# Nanobody variants against a bacterial DUF2256 and DUF3253 domain-containing protein

Target sequence: MTPEPKTCRSCGREITWRKKWERNWDEVAYCSAACRSHKISATDRKLEEAIRSLLAARAATSTICPSDAARAVSPDDWRELMEPARRAARRMVDAGEVDITQGGSVVDPSRAKGPIRIRRRP

Starting nanobody (VHH) sequence: EVQLLESGGGLVQPGGSLRLSCAASGFTYDFSFDSWVRQAPGKGPEWVSGIFSFSGFTVYADSVKGRFTISRDNSKNTLYLQMNSLRAEDTAVYYCARFDFSSGYTGNYRNYRGQGTLVTVSS

Backbone model:
Amino acid sequence: MTPEPKTCRSCGREITWRKKWERNWDEVAYCSAACRSHKISATDRKLEEAIRSLLAARAATSTICPSDAARAVSPDDWRELMEPARRAARRMVDAGEVDITQGGSVVDPSRAKGPIRIRRRP
Amino acid sequence: EVQLLESGGGLVQPGGSLRLSCAASGFTYDFSFDSWVRQAPGKGPEWVSGIFSFSGFTVYADSVKGRFTISRDNSKNTLYLQMNSLRAEDTAVYYCARFDFSSGYTGNYRNYRGQGTLVTVSS
Repeated sequence: MTPEPKTCRSCGREITWRKKWERNWDEVAYCSAACRSHKISATDRKLEEAIRSLLAARAATSTICPSDAARAVSPDDWRELMEPARRAARRMVDAGEVDITQGGSVVDPSRAKGPIRIRRRP
Repeated sequence: EVQLLESGGGLVQPGGSLRLSCAASGFTYDFSFDSWVRQAPGKGPEWVSGIFSFSGFTVYADSVKGRFTISRDNSKNTLYLQMNSLRAEDTAVYYCARFDFSSGYTGNYRNYRGQGTLVTVSS
């Protein structure tokens, strides 16, 4: 049968097996050519550390939004870091570090639409 | 050797001010989140304020917003907490803490905390 889904190393979204990968699925790590060419930068790592720091400073049930991490990394240019912060959060879900929630409920990071919250996973 | 040393605590009347210092040594980090955490007698630790070293972005607990100001002098590697309009409920041992992310991408990190400095707010 088809292989289990895996997670894009760049954007943190799910990669679902396709027939075009029949012979090389084990080597697939990115959901698109754009993500394959997009290196994880120092800024991307700072966003992950900002998420960790902000959540560690709060009660385990507390949440933050991606803008909190974006502002922590670059207060003057935080809007440009919103999508990188969302990508960082998704990678951290895959690593088992956080959950992404909407309305207090854990959601699938690949299918979530609209504003999200980030919560430390116990 | 990594060390954090708090100072500046003491006895102060309600409405008064104190400035706490935390001298840091032995750190060589690209990124840190420096915090003040306090522990009142008979209570658990309470995070007070934090600052990101490279951006200078500050965050505060609601209980101290508008009264406390966190700052850092990078040339002295020293963290400060200016405490104004002090209240009896601010009585606690104050610790500085540093979240070290040198292990970064692996998800590992270390917390460092000093010995603390006592702040007593009493008339």

The site on this DUF2256 and DUF3253 domain-containing protein is mostly helical. One stretch runs from the target's charged Arg45, Lys46 and Glu49 to its uncharged Ala50, Ser53, Leu54, Ala56 and Ala57. Alongside lie target Arg71, Ala72, Val73 and the loop residue Pro75. The nanobody starts out touching the site with all three CDR loops and framework Trp47.

All structures and binding outcomes here are computational estimates, and none has been measured. Each trial modifies the incumbent, the best design so far. Numbering is sequential along each chain, not an antibody scheme, and residues belong to the binder unless marked as the target's.

## CDR1, the rim of CDR2 and the base of CDR3

Trial 1 is Phe33Leu/Tyr109His. Phe33 rests on target Ser53, and Tyr109 grazes target Arg52. Predicted affinity is similar to the incumbent's, and neither change is kept. Leu33 still meets target Ser53, while His109 lies against target Ala56. A ring may be dispensable at 33, although the two changes could offset each other.

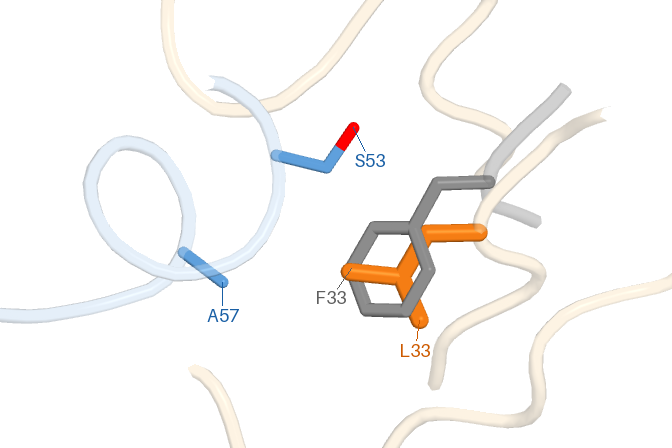
Phe33Leu beside target Ser53 and Ala57, with the old side chain gray, the new one orange and target residues blue. Throughout, dashed lines are the polar contacts of just the one model drawn; the description keeps to bonds found in a majority of the models.

Trial 2, Phe33Arg, replaces the same ring over target Ser53. It seems to diminish predicted affinity, and Phe33 stays. The variant cannot be placed reliably, so contacts offer no explanation. Plausibly this spot accepts nonpolar side chains more readily than a long, charged one.

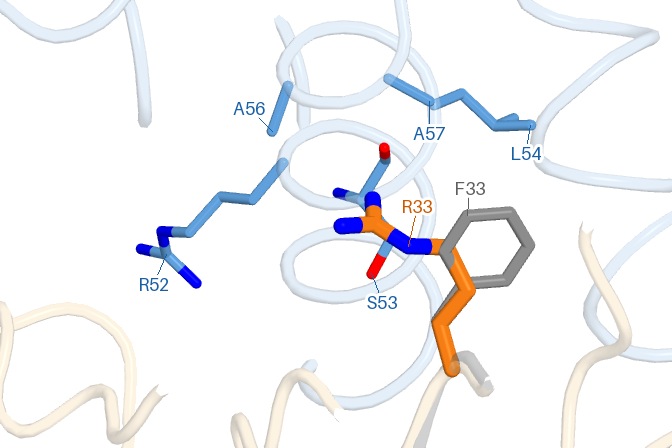
Phe33Arg laid onto the incumbent's pose, near target Arg52, Ser53 and Ala56.

Trial 3 is Phe54Glu, at a CDR2 residue that leans on target Val73. The change is predicted to benefit binding and enters the incumbent. Glu54 forms a salt bridge with target Lys46, which in this setting probably outweighs the lost nonpolar contact.

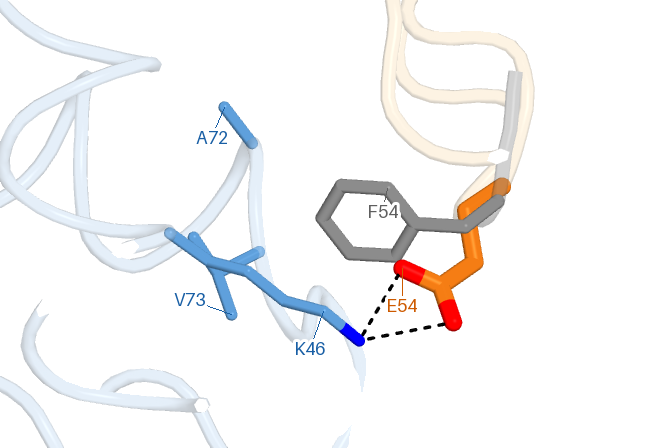
Phe54Glu with target Lys46, Ala72 and Val73.

Trial 4, Phe31Leu, alters a CDR1 ring now lying across target Lys46 and Glu49. The binder is expected to be far looser than the incumbent, which stands. No dependable pose emerges. A broad ring may cover the carbon stems of those charged side chains better than leucine can.

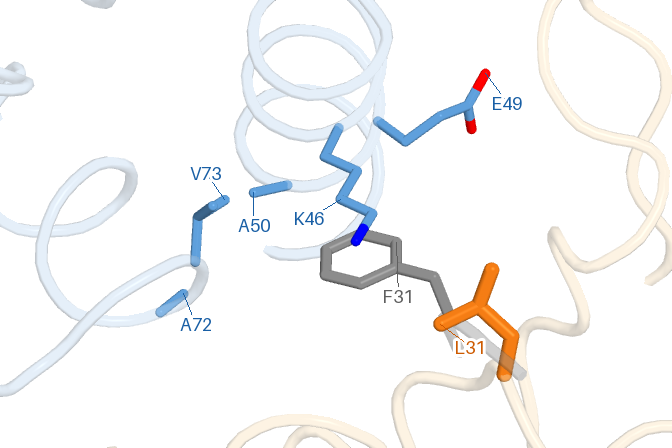
Phe31Leu with target Lys46, Glu49 and Ala50.

Trial 5 is Tyr109Glu, where the CDR3 tyrosine now just brushes target Ala56. Swapped into the incumbent, it impairs modelled binding and is dropped. Glu109 finds no lasting partner, while Phe31 loses target Glu49 and Phe99 loses target Ala56. The cost may therefore be indirect, with the ring helping to position the loops.

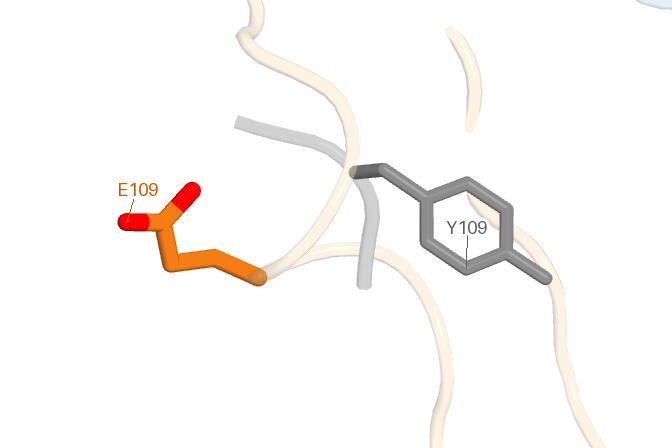
Tyr109Glu, with the old binder laid onto the new pose and no target residue near enough to draw.

## The CDR2 face and its neighbours

Trial 6 is Glu54Phe/Phe57Tyr/Phe99Gly. Glu54 pairs with target Lys46, Phe57 covers target Arg71 and Ala72, and Phe99 meets target Ala56. Predicted affinity is lower, so the incumbent stays. The binder shifts, with Phe54 back on target Val73, Tyr57 keeping the old ring's partners and Gly99 holding no contact. Losing the salt bridge and the side chain at 99 could both contribute.

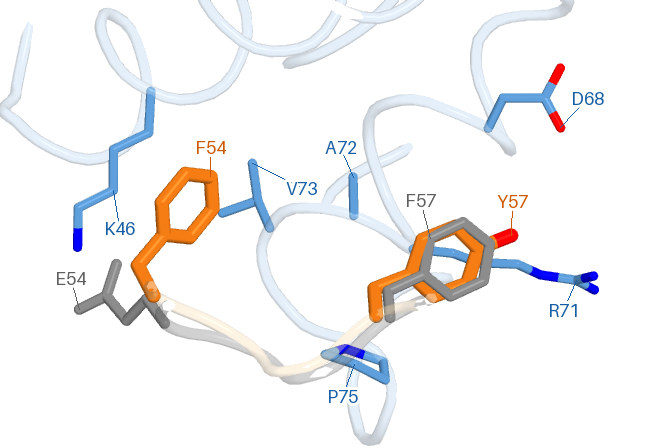
Phe57Tyr and Glu54Phe among target Lys46, Arg71, Ala72 and Val73.

Trial 7 is Phe52Ile/Ser55Thr. Phe52 nestles among target Ala50, Ser53, Leu54 and Ala72. Ser55 hydrogen-bonds to the backbone of target Ala72 and touches target Pro75. The pair appears to diminish computed affinity sharply and is set aside. There is no trustworthy pose, but two side chains that branch near the backbone may fit poorly here. Either could be responsible.

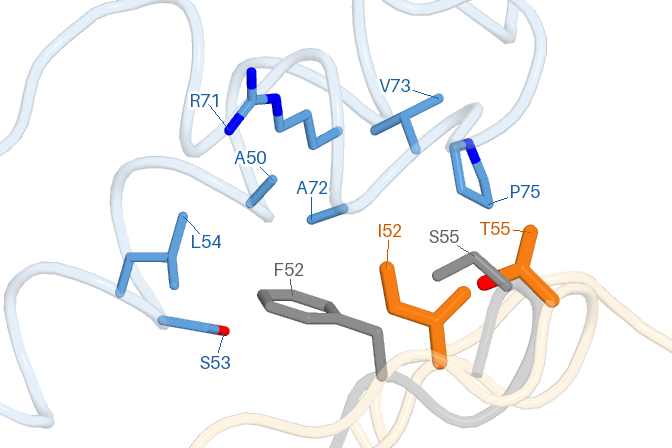
Ser55Thr and Phe52Ile with target Ala50, Ser53, Leu54, Ala72 and Pro75.

Trial 8, Phe57Lys, exchanges the ring on target Arg71 and Ala72. It is predicted to be highly detrimental to binding and is not kept. The variant's placement is uncertain. Lysine presumably gives up a flat packing surface while bringing positive charge close to target Arg71.

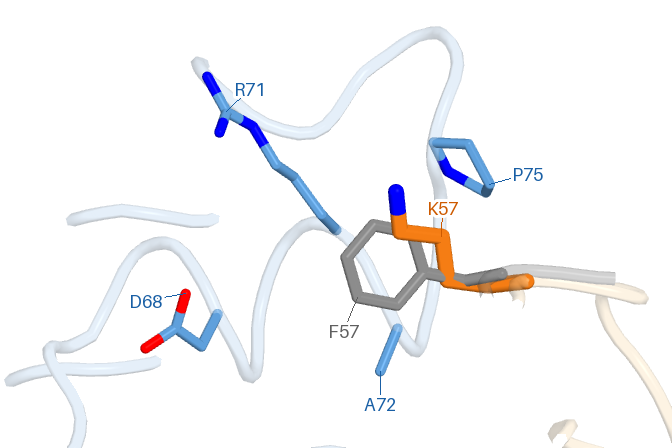
Phe57Lys with target Asp68, Arg71, Ala72 and Pro75.

Trial 9 is Phe52Val/Phe99Met. Phe52 spans target Ala50, Ser53, Leu54 and Ala72, and Phe99 sits on target Ala56. Binding is expected to be much looser, and the incumbent remains. No reliable pose is available. As in trial 7, a smaller residue at 52 may leave a gap between the target's helices, though neither trial isolates that position.

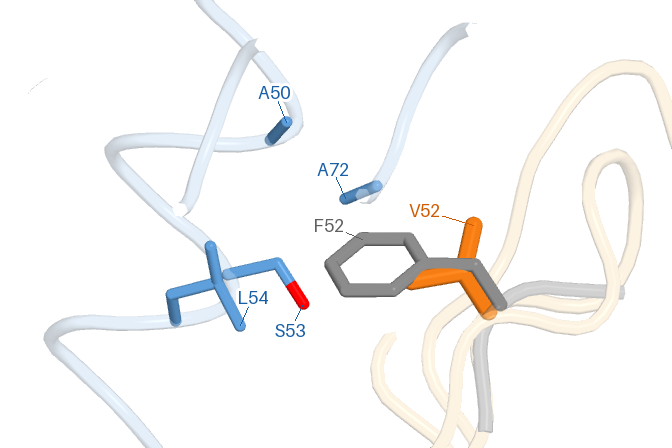
Phe52Val with target Ala50, Ser53, Leu54 and Ala72.

## Around the target's charged side chains

Trial 10 is Tyr29Trp/Glu54Gln/Tyr105Lys. Tyr29 hydrogen-bonds to target Glu49, Glu54 bridges to target Lys46, and Tyr105 lies on target Arg45. Placed in the incumbent, these changes severely impair predicted binding and are discarded. In a shifted pose, Trp29 has no stable contact, Gln54 only skims target Lys46, and Lys105 grazes target Glu49, which Phe31 no longer covers. Losing the hydrogen bond and salt bridge together is a plausible cause.

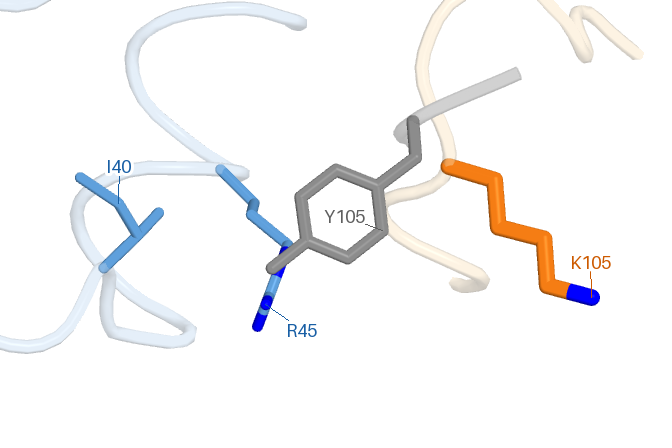
Tyr105Lys with target Ile40 and Arg45.

Trial 11 is Phe57Tyr/Phe99Arg/Asn108Tyr. Phe57 contacts target Arg71 and Ala72, Phe99 contacts target Ala56, and Asn108 has no regular partner. Predicted affinity is higher, and all three changes join Glu54 in the incumbent. Tyr57 retains its packing and adds contact with target Asp68, including a hydrogen bond. Arg99 forms a salt bridge with target Glu49, Ser103 reaches target Lys46, and Tyr108 stays unengaged. Pairing with two target acids probably helps, but no single change can take the credit.

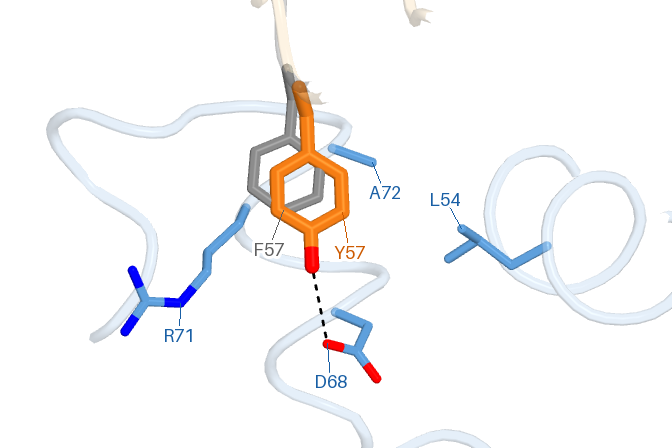
Phe57Tyr with target Leu54, Asp68, Arg71 and Ala72.

## The patch at target Ser53 and its flanks

Trial 12 is Phe33Arg/Phe52Asp. Both rings touch target Ser53, and Phe52 also meets target Ala50, Leu54 and Ala72. The pair seems to reduce predicted affinity greatly and is rejected. The model settles on no clear pose. Burying charges against this largely nonpolar patch is probably costly, consistent with trial 2.

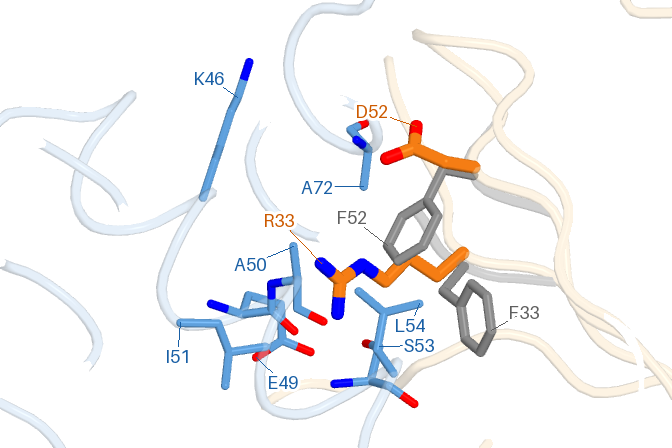
Phe52Asp and Phe33Arg laid onto the incumbent's pose, near target Ala50, Ser53, Leu54 and Ala72.

Trial 13 is Ser55Met/Gly104Ile/Tyr105Asp. Ser55 bonds to the backbone of target Ala72 and touches target Pro75, while Gly104 and Tyr105 lightly brush target Arg45. The set is predicted to be detrimental to binding and is not carried forward. Met55 keeps target Pro75 but loses the hydrogen bond. Ile104 presses on target Arg45 and Lys46, and Asp105 only skims target Ala42 and Arg45. Phe31 also loses target Ala50, and Tyr57 loses target Asp68. The added packing apparently cannot repay these losses.

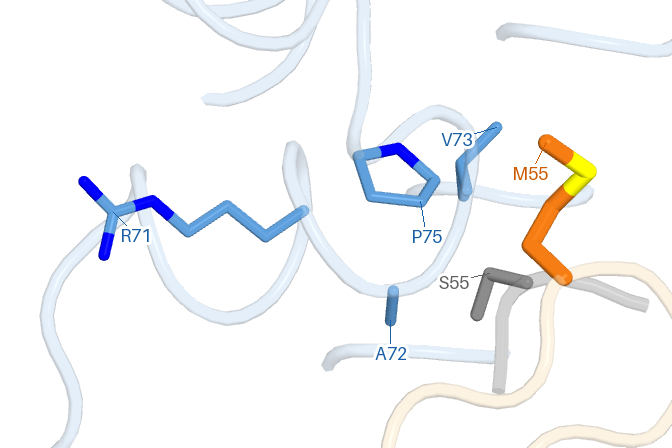
Ser55Met with target Arg71, Ala72, Val73 and Pro75.

Trial 14 is Tyr57Phe/Arg99Gly/Tyr105Asp. Tyr57 engages target Asp68, Arg71 and Ala72, Arg99 pairs with target Glu49, and Tyr105 grazes target Arg45. The binder is expected to be looser than the incumbent, which is retained. Phe57 keeps only target Arg71 and Ala72, Gly99 has no lasting contact, and Asp105 scarcely reaches target Arg45. This supports a role for the bonds to the two target acids, without separating them.

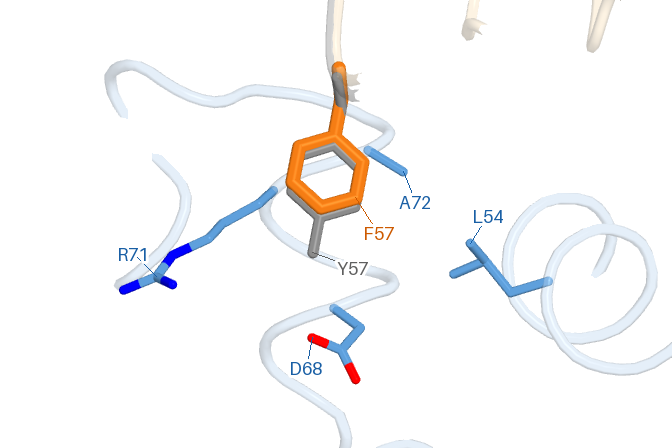
Tyr57Phe with target Leu54, Asp68, Arg71 and Ala72.

Trial 15 is Glu54Phe/Arg110Phe. Glu54 holds the salt bridge to target Lys46, and Arg110 makes no consistent target contact. Swapped into the incumbent, the pair boosts predicted binding and is kept. The pose moves, setting Phe54 against target Lys46 and Val73 and Phe110 against target Ala56. Tyr57 gains target Pro75 as Ser55 loses it, Phe31 leaves target Glu49 and Ala50, and Arg99 lies against target Arg52 despite their like charges. Since glutamate ranks above phenylalanine at 54 in trial 3, the gain may come from Phe110 or from how the pair fits the new pose.

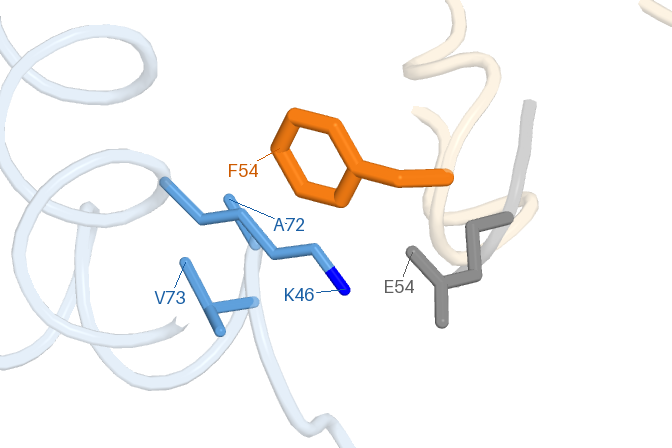
Glu54Phe with target Lys46, Ala72 and Val73.

## The whole interface

The trial 15 design is the best overall, with predicted binding far better than the start's. Its net changes are Phe57Tyr/Phe99Arg/Asn108Tyr/Arg110Phe.

Its sequence: EVQLLESGGGLVQPGGSLRLSCAASGFTYDFSFDSWVRQAPGKGPEWVSGIFSFSGYTVYADSVKGRFTISRDNSKNTLYLQMNSLRAEDTAVYYCARRDFSSGYTGYYFNYRGQGTLVTVSS

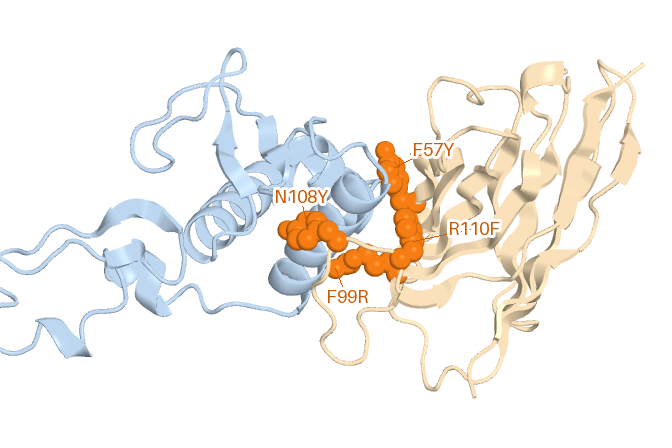
The whole complex, with the target pale blue, the binder pale orange and side chains that differ from the start as orange spheres.

In this confidently modelled interface, nonpolar side chains cover the target's uncharged patch. The predictions favor keeping Phe52 among target Ala50, Ser53, Leu54 and Ala72, with phenylalanine or perhaps leucine at 33. Around them, Val59 meets target Leu54, Trp47 meets target Ala57, and Phe110 meets target Ala56.

On the flanks, they favor rings at 31, over target Arg45 and Lys46, and at 57, over target Arg71, Ala72 and Pro75. The bond from Tyr57 to target Asp68 is absent from this pose. Small, polar Ser55 suits the backbone of target Ala72, while position 54 takes glutamate or phenylalanine depending on context.

In CDR3, the favored design has Arg99 pairing with target Glu49 and hydrogen-bonding to target Ser53. Phe101 covers target Glu49 and bonds through its backbone to target Arg45. Tyr108 now lies against target Arg52, Leu55, Glu97 and Arg120, with a hydrogen bond to that glutamate.

The predictions argue against leucine at 31 and positive charge at 33 or 57. They also disfavor combinations that shrink or charge residue 52, enlarge Ser55 or reduce residue 99 to glycine.